Student: The target is the bacterial recombination protein RecR, with this sequence: MCVVEEPLDVIAIERTGVYKGLYHVLHGAISPVDGILPQDLRIRELIQRVQREPVQEVILATNPTLEGEATAEYIARQLRTHPVRLTRLARGLPMGGDLEYADEVTLSRALQGRSEWHQ

The starting minibinder is: GHREEREALRRALKRLLEKGGFDSDEADRTVDRIFEAEYAPDDDDDVVLRQIKRLIERFERQLNQ

Folding the sequences together gives this model.
């Protein structure tokens, strides 16, 4: 299951052709400055899907920004007691970039080079 | 109703995906993935359809840039 911030990120990842699994869209990222808290995102729904579906892997594909990293860390903590493999997309992407604007080669390399989340 | 609106939104999204370079099969699969990604057990259809409308608007703007 690939966890993304926005629906446009689904289109960007699908265009690479290298990911064949399901997606979960959070509709944002945690931002204390903007008043966006974990309960404002579809994180509870993600946890429910992991519990109810045969999910073997959760790819944390939030943007490599302060907000995206904070969101990924929060989700990883929520899932730490679940029997699911956690991976993070950010390797190979430029810092400060938005996922939806990354070119196809960059996204493909990031997906191919994904690694275990350190918990 | 919601069924007719859902079908119209699926067709509109597929057309935009094809305009963006997806072939017909890739577009169909991507539409399915997007609709699956927007559903959760307790979501009401109105919420999901509004999110899909917002996506279509954003994607259309992106294609016109």
């Amino acid at each position: 299951m690939c966890v993304v911030e926005e629906p446009l990120d689904v289109i960007a990842i699908e265009r690479t052709g290298v990911y064949k699994g399901l997606y979960h869209v959070l509709h944002g990222a945690i931002s204390p400055v903007d008043g966006i808290l974990p309960q404002d995102l579809r994180i509870r729904e993600l946890i429910q899907r992991v519990q109810r579906e045969p999910v073997q892997e959760v790819i944390l594909a939030t943007n490599p920004t302060l907000e995206g990293e904070a969101t990924a860390e929060y989700i990883a903590r929520q899932l730490r007691t679940h029997p699911v493999r956690l991976t993070r997309l950010a390797r190979g992407l430029p810092m400060g970039g938005d996922l939806e604007y990354a070119d196809e080669v960059t996204l493909s390399r990031a997906l191919q080079g994904r690694s275990e989340w350190h918990q | 109703g919601h069924r007719e609106e859902r079908e119209a939104l699926r067709r509109a999204l597929k057309r935009l995906l094809e305009k963006g370079g997806f072939d017909s099969d890739e577009a169909d699969r991507t539409v399915d993935r997007i609709f699956e990604a927007e559903y959760a057990p307790d979501d009401d259809d109105d919420v999901v359809l509004r999110q899909i409308k917002r996506l279509i608007e954003r994607f259309e703007r992106q294609l016109n840039q």

Tutor: The structures and outcomes we discuss are predictions from a structural model, plausible but not verified by measurement.

Student: The first step is Pro41→Ile, in the binder's second helix. What happens?

Tutor: It is predicted to boost binding greatly. Proline only grazes the target's Gln48 and Arg52, whereas isoleucine rests against its His24, Arg42 and Glu45. Binder Ala40 also comes to lie against target Arg49, while binder Asp43 loses both a salt bridge to target Arg42 and an unfavorable closeness to Glu45. A branched hydrocarbon probably covers this patch better than proline's ring. This design becomes the parent, the best so far, on which further replacements are made.

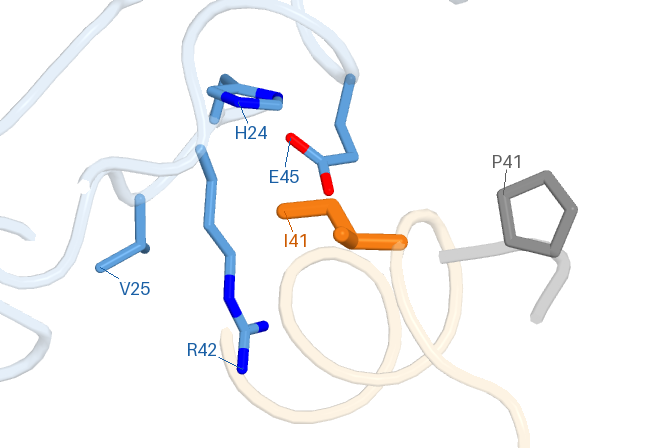
Pro41→Ile near target His24, Val25, Arg42 and Glu45, with the old binder overlaid on the new pose, the old side chain gray, the new one orange and target residues blue. In every panel, a dashed line is a polar contact in that particular model; the text follows the consensus of the predictions, so the two can differ.

Student: What about Arg58→Lys, in the third helix?

Tutor: That is predicted to be tolerated, with little change. Arginine forms a salt bridge with target Glu6; lysine lies against target Leu8 instead, and binder Thr30 picks up contact with target Ile11. The bridge seems dispensable, but with no gain the parent stays.

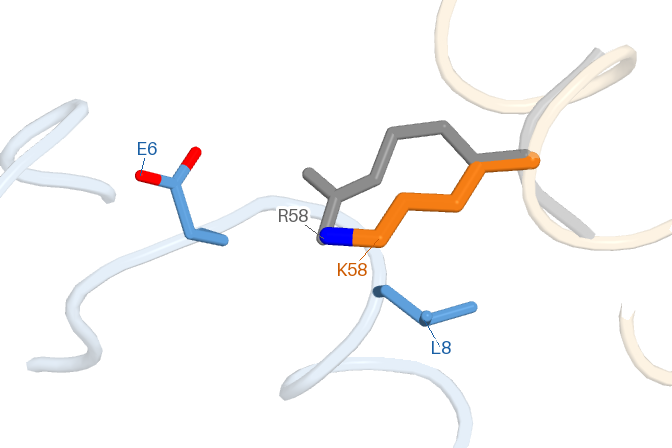
Arg58→Lys beside target Glu6 and Leu8.

Student: And Arg33→Asp/Ala37→Leu/Leu55→Arg, across the second and third helices?

Tutor: The variant underperforms badly in silico, and the model cannot place it reliably. In the parent, Arg33 hydrogen-bonds to the backbone of target Lys20 and Gly21 and lies along Leu22 and Tyr23. Ala37 also meets that tyrosine, and Leu55 covers target Pro7 and Leu8. Charge reversal, added bulk or a charge on a nonpolar patch could each be responsible.

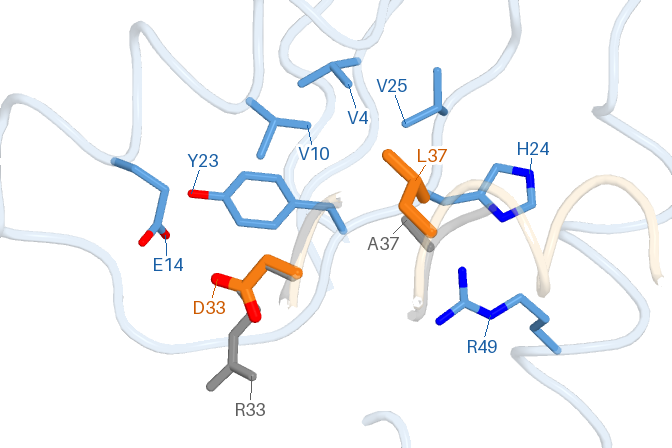
Arg33→Asp and Ala37→Leu overlaid on the parent's pose, near target Glu14, Tyr23 and Val25.

Student: How does Ala37→Pro do?

Tutor: It is predicted to bind far worse, with no dependable pose. Alanine sits within the second helix, against target Tyr23. Proline lacks the backbone hydrogen that a helix needs, so it may distort this part of the binding face.

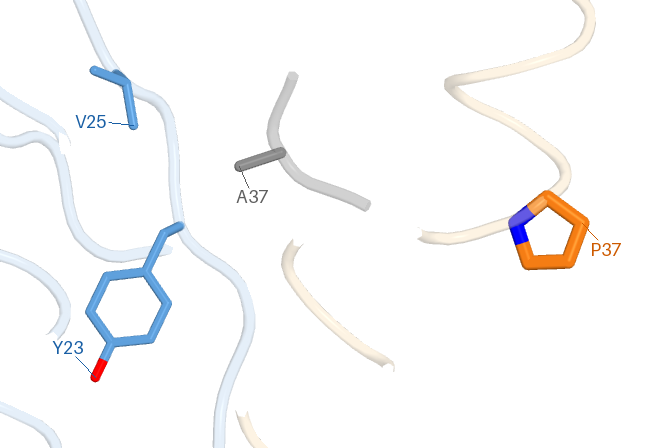
Ala37→Pro overlaid on the parent's pose, beside target Tyr23 and Val25.

Student: What comes of Leu17→Trp/Arg29→Trp/Arg33→Trp, in the first two helices?

Tutor: Predicted binding diminishes sharply, and the placement becomes uncertain. The replacements remove Leu17 from target Ile11, Arg29 from its salt bridge with target Glu14, and Arg33 from the stretch around target Tyr23. The large rings may not fit, or the lost contacts may matter; this step cannot separate them.

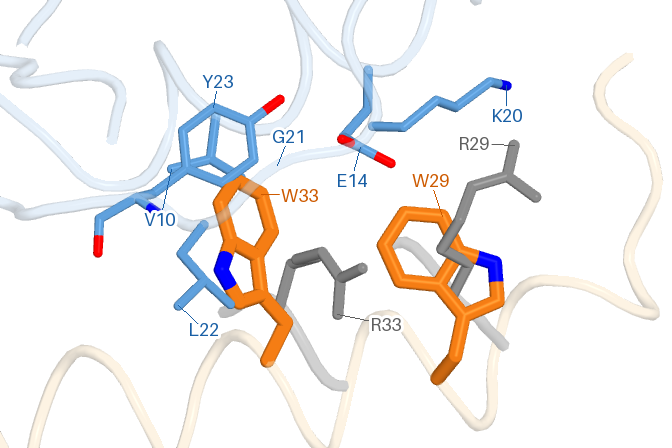
Arg29→Trp and Arg33→Trp overlaid on the parent's pose, near target Glu14, Lys20 and Tyr23.

Student: And Asp46→Ala, early in the third helix?

Tutor: It outperforms the parent by a wide margin in silico and takes its place. Neither side chain makes lasting contact with the target, so the contacts offer no explanation. Removing a charge from a run of aspartates might steady the binder's own fold.

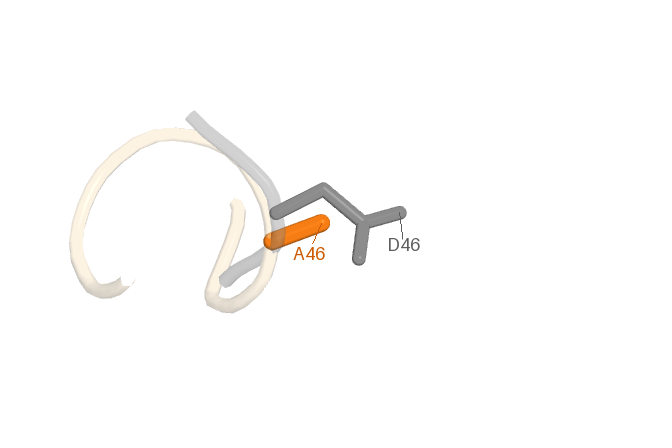
Asp46→Ala, with no target residue close enough to be shown.

Student: Next is Glu26→Lys/Arg33→Ala/Asp42→Trp, in the second helix and the following loop.

Tutor: The combination is predicted to be advantageous and becomes the parent. Lys26 hydrogen-bonds to the backbone of target Arg15, where glutamate had no stable contact. Ala33 gives up arginine's hydrogen bonds but still meets target Tyr23. Trp42 lies against target His27 and Arg42, whereas aspartate only brushed that arginine, and binder Leu55 now reaches target Ile11. Aromatic rings often pair well with histidine and arginine, though no single replacement can take the credit.

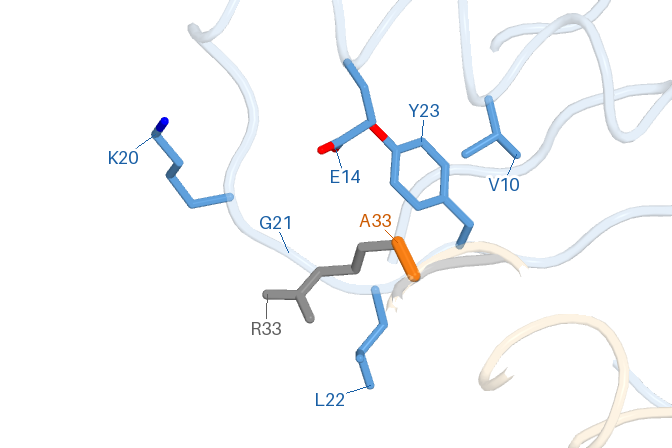
Arg33→Ala near target Lys20, Gly21, Leu22 and Tyr23.

Student: What about Leu17→Asn/Phe22→Leu/Ala33→Tyr?

Tutor: This is predicted to be very damaging, and no trustworthy pose emerges. Leu17 and the loop residue Phe22 both cover target Ile11, with Phe22 also lying against Glu14 and Arg15. A polar asparagine and a smaller leucine could weaken that cover, while a ring at 33 could crowd target Tyr23. Their shares are unknown.

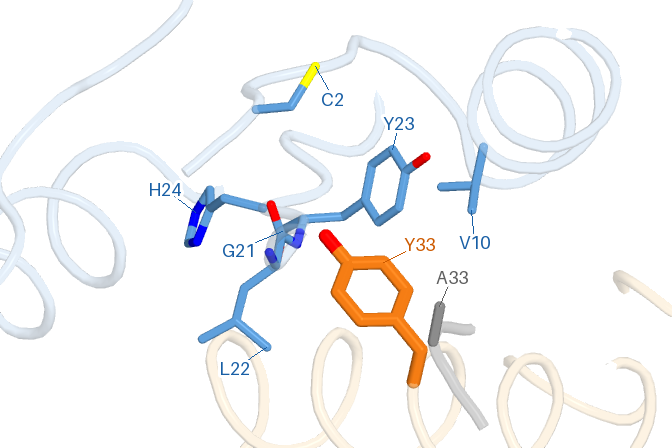
Ala33→Tyr overlaid on the parent's pose, near target Val10, Leu22 and Tyr23.

Student: And Phe59→Asn, in the third helix?

Tutor: Binding is predicted to be much worse. Phenylalanine nestles against target Leu8 and Ile11, which asparagine scarcely reaches, and binder Thr30 loses a hydrogen bond to target Glu14. A short polar amide probably leaves these hydrophobic side chains poorly covered.

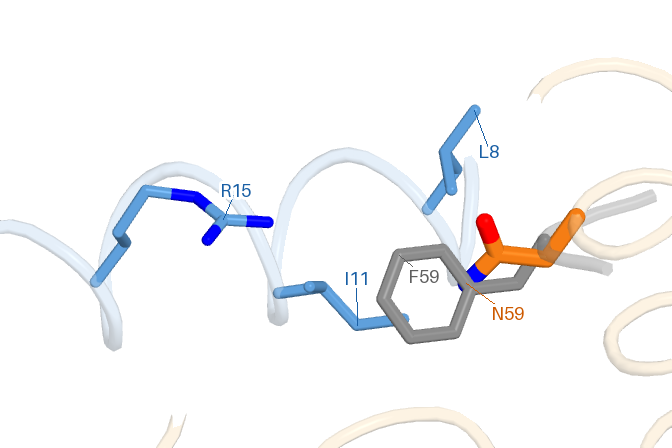
Phe59→Asn near target Leu8, Ile11 and Arg15.

Student: How does Ala37→Leu fare by itself?

Tutor: It underperforms severely in silico, without a reliable pose. Leucine suits helices, so the likely trouble is too little room where alanine meets target Tyr23. Together with the proline result, this suggests a need for something small and helix-friendly. It might also suffice to explain the earlier combination containing Leu37.

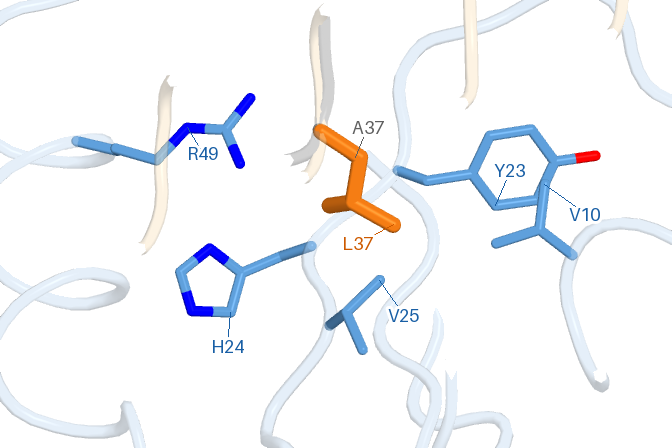
Ala37→Leu overlaid on the parent's pose, near target Tyr23, His24 and Val25.

Student: What does Ala40→Thr do, further along that helix?

Tutor: It is predicted to leave binding about the same, so the parent stands. Threonine lies against target Arg49 just as alanine does. There appears to be room for a little more bulk here, but no reward for it.

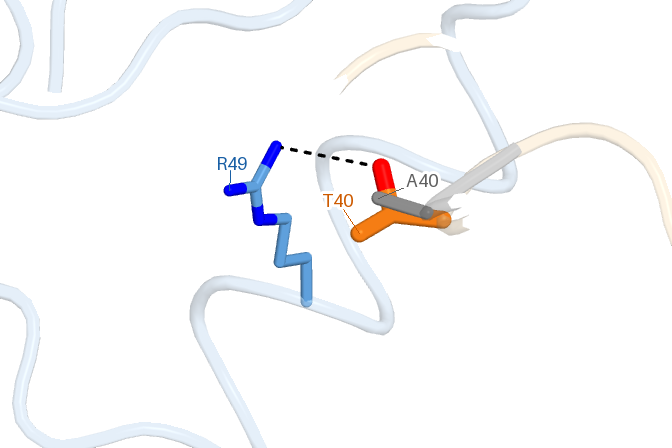
Ala40→Thr beside target Arg49.

Student: And Arg29→Tyr/Thr30→Lys/Trp42→Asn?

Tutor: The model predicts far worse binding and cannot settle on a pose. In the parent, Arg29 and Thr30 both engage target Glu14, by a salt bridge and a hydrogen bond respectively, and Thr30 also touches Ile11. Trp42 covers target His27 and Arg42. Losing the charge at 29, lengthening 30 or removing the ring at 42 could each contribute.

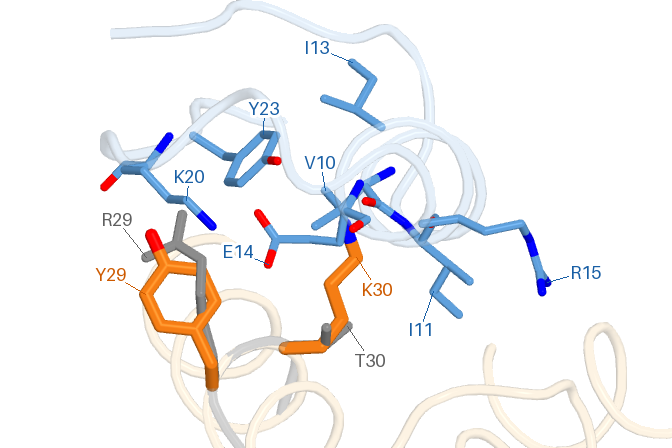
Arg29→Tyr and Thr30→Lys overlaid on the parent's pose, near target Ile11, Glu14 and Lys20.

Student: What happens with Leu55→Ala?

Tutor: It is predicted to be tolerated, without displacing the parent. Leucine touches target Pro7, Leu8 and Ile11, while alanine keeps only Pro7, and Thr30's hydrogen bond to target Glu14 disappears. Neither loss seems costly, perhaps because Phe59 still covers Leu8 and Ile11. That also points to the missing ring, more than the hydrogen bond, as the problem in Phe59→Asn.

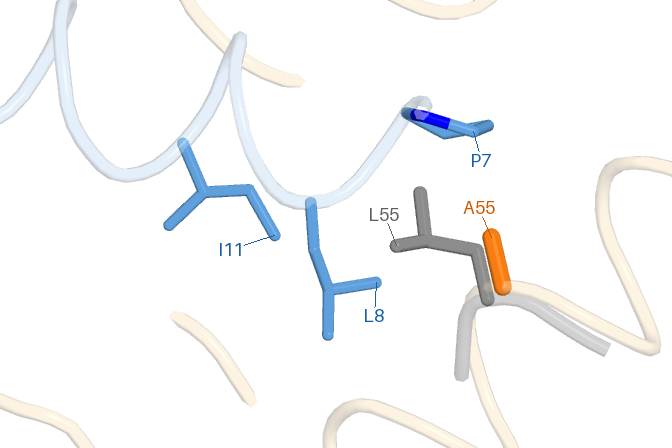
Leu55→Ala near target Pro7, Leu8 and Ile11.

Student: And Ala40→Ser?

Tutor: It performs on a par with the parent in silico and is not kept. Serine retains the contact with target Arg49 and adds a hydrogen bond to it, while binder Glu36 gains a salt bridge to the same arginine. Such polar links may merely replace interactions with water.

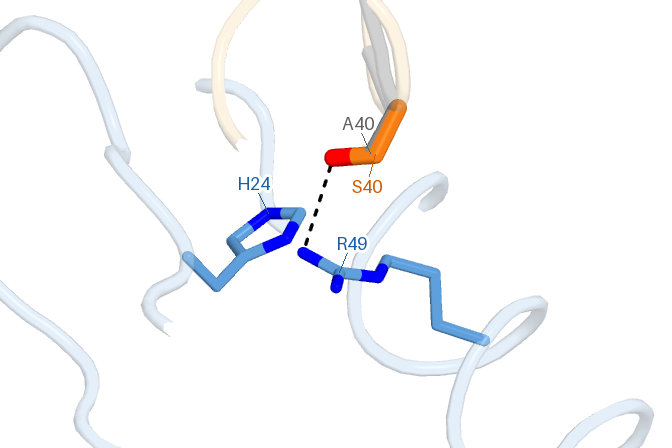
Ala40→Ser near target His24 and Arg49.

Student: How about Glu38→Arg, in the second helix?

Tutor: That is predicted to diminish binding drastically, leaving no credible pose. Glutamate hydrogen-bonds to target His27. Arginine is longer, oppositely charged and a donor rather than an acceptor, so it probably cannot take over that role.

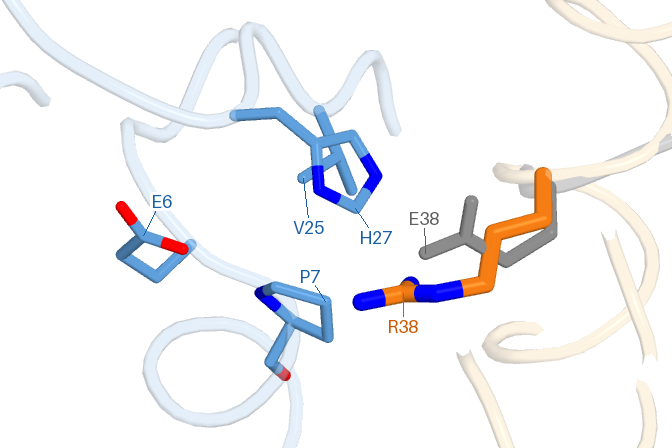
Glu38→Arg overlaid on the parent's pose, near target Glu6, Val25 and His27.

Student: What of Ile41→Val/Leu55→Ala/Arg58→Lys?

Tutor: Predicted binding is essentially unchanged, and the parent remains. Valine keeps isoleucine's contacts with target Arg42 and Glu45 and also touches His24. As before, Ala55 reaches only target Pro7, Lys58 trades the Glu6 salt bridge for contact with Leu8, and Thr30's hydrogen bond is lost. A smaller branched side chain seems adequate at 41, at least in this combination.

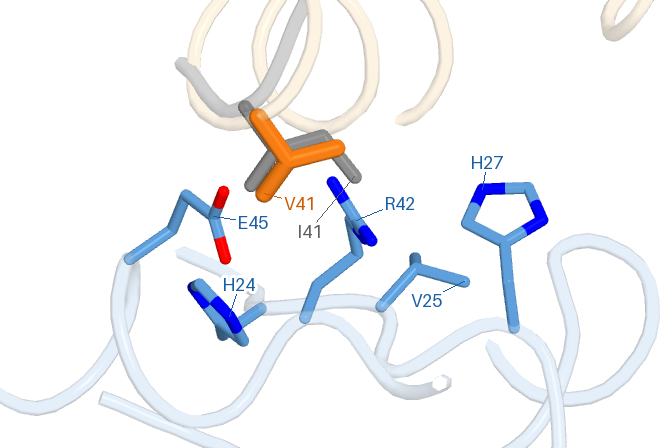
Ile41→Val near target His24, Arg42 and Glu45.

Student: And Arg29→Leu?

Tutor: It is predicted to be highly damaging. Arginine's salt bridge with target Glu14 is gone, and leucine hardly reaches that residue. Unlike the bridge at 58, this one appears important, which fits the poor showing of the combinations carrying Trp29 or Tyr29.

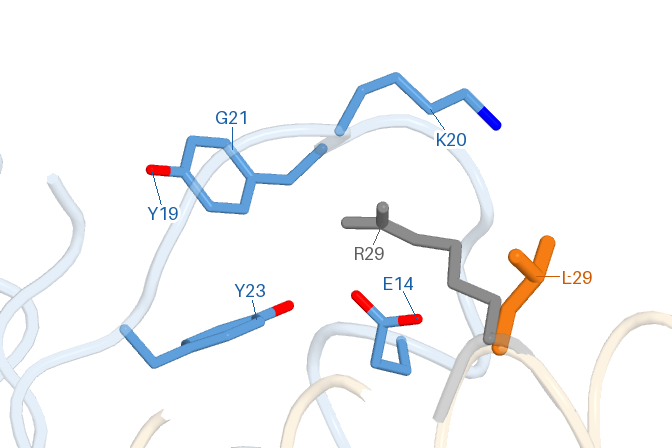
Arg29→Leu near target Glu14, Lys20 and Tyr23.

Student: Which design is best overall?

Tutor: The one carrying Glu26→Lys/Arg33→Ala/Pro41→Ile/Asp42→Trp/Asp46→Ala. It is predicted to bind far better than the starting design, with a confidently modelled interface. Its sequence is: GHREEREALRRALKRLLEKGGFDSDKADRTVDAIFEAEYAIWDDDAVVLRQIKRLIERFERQLNQ

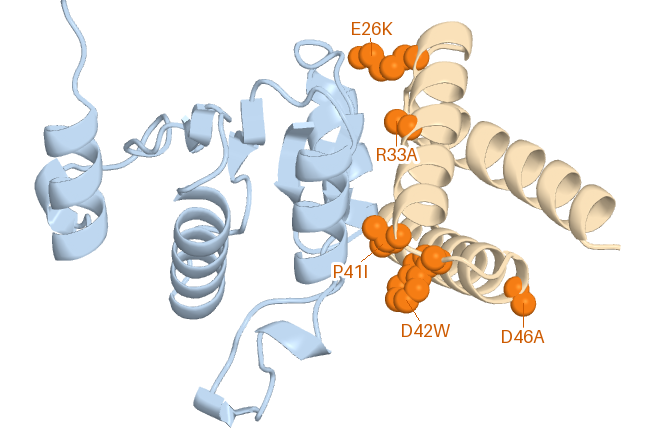
The final complex, with the target pale blue, the binder pale orange and side chains that differ from the start as orange spheres.

Student: So what does this target want from a binder?

Tutor: The predictions favor hydrophobic cover for target Leu8, Val10 and Ile11, above all a large nonpolar side chain like Phe59. Binder Leu17, Phe22 and Ile34 share that surface, though none is tested alone. They also favor Arg29 opposite target Glu14, an acceptor like Glu38 for target His27, a small Ala37 against target Tyr23, and a branched hydrocarbon at 41 against target Arg42 and Glu45. Lys26, Ala33 and Trp42 are favored as a group, and Ala46 helps without touching the target.

There is more freedom at binder positions 40, 55 and 58, which accept alanine, serine or threonine; leucine or alanine; and arginine or lysine, respectively. The predictions argue against proline or bulk at 37, losing the positive charge at 29, reversing the charge at 38, and a small polar side chain at 59.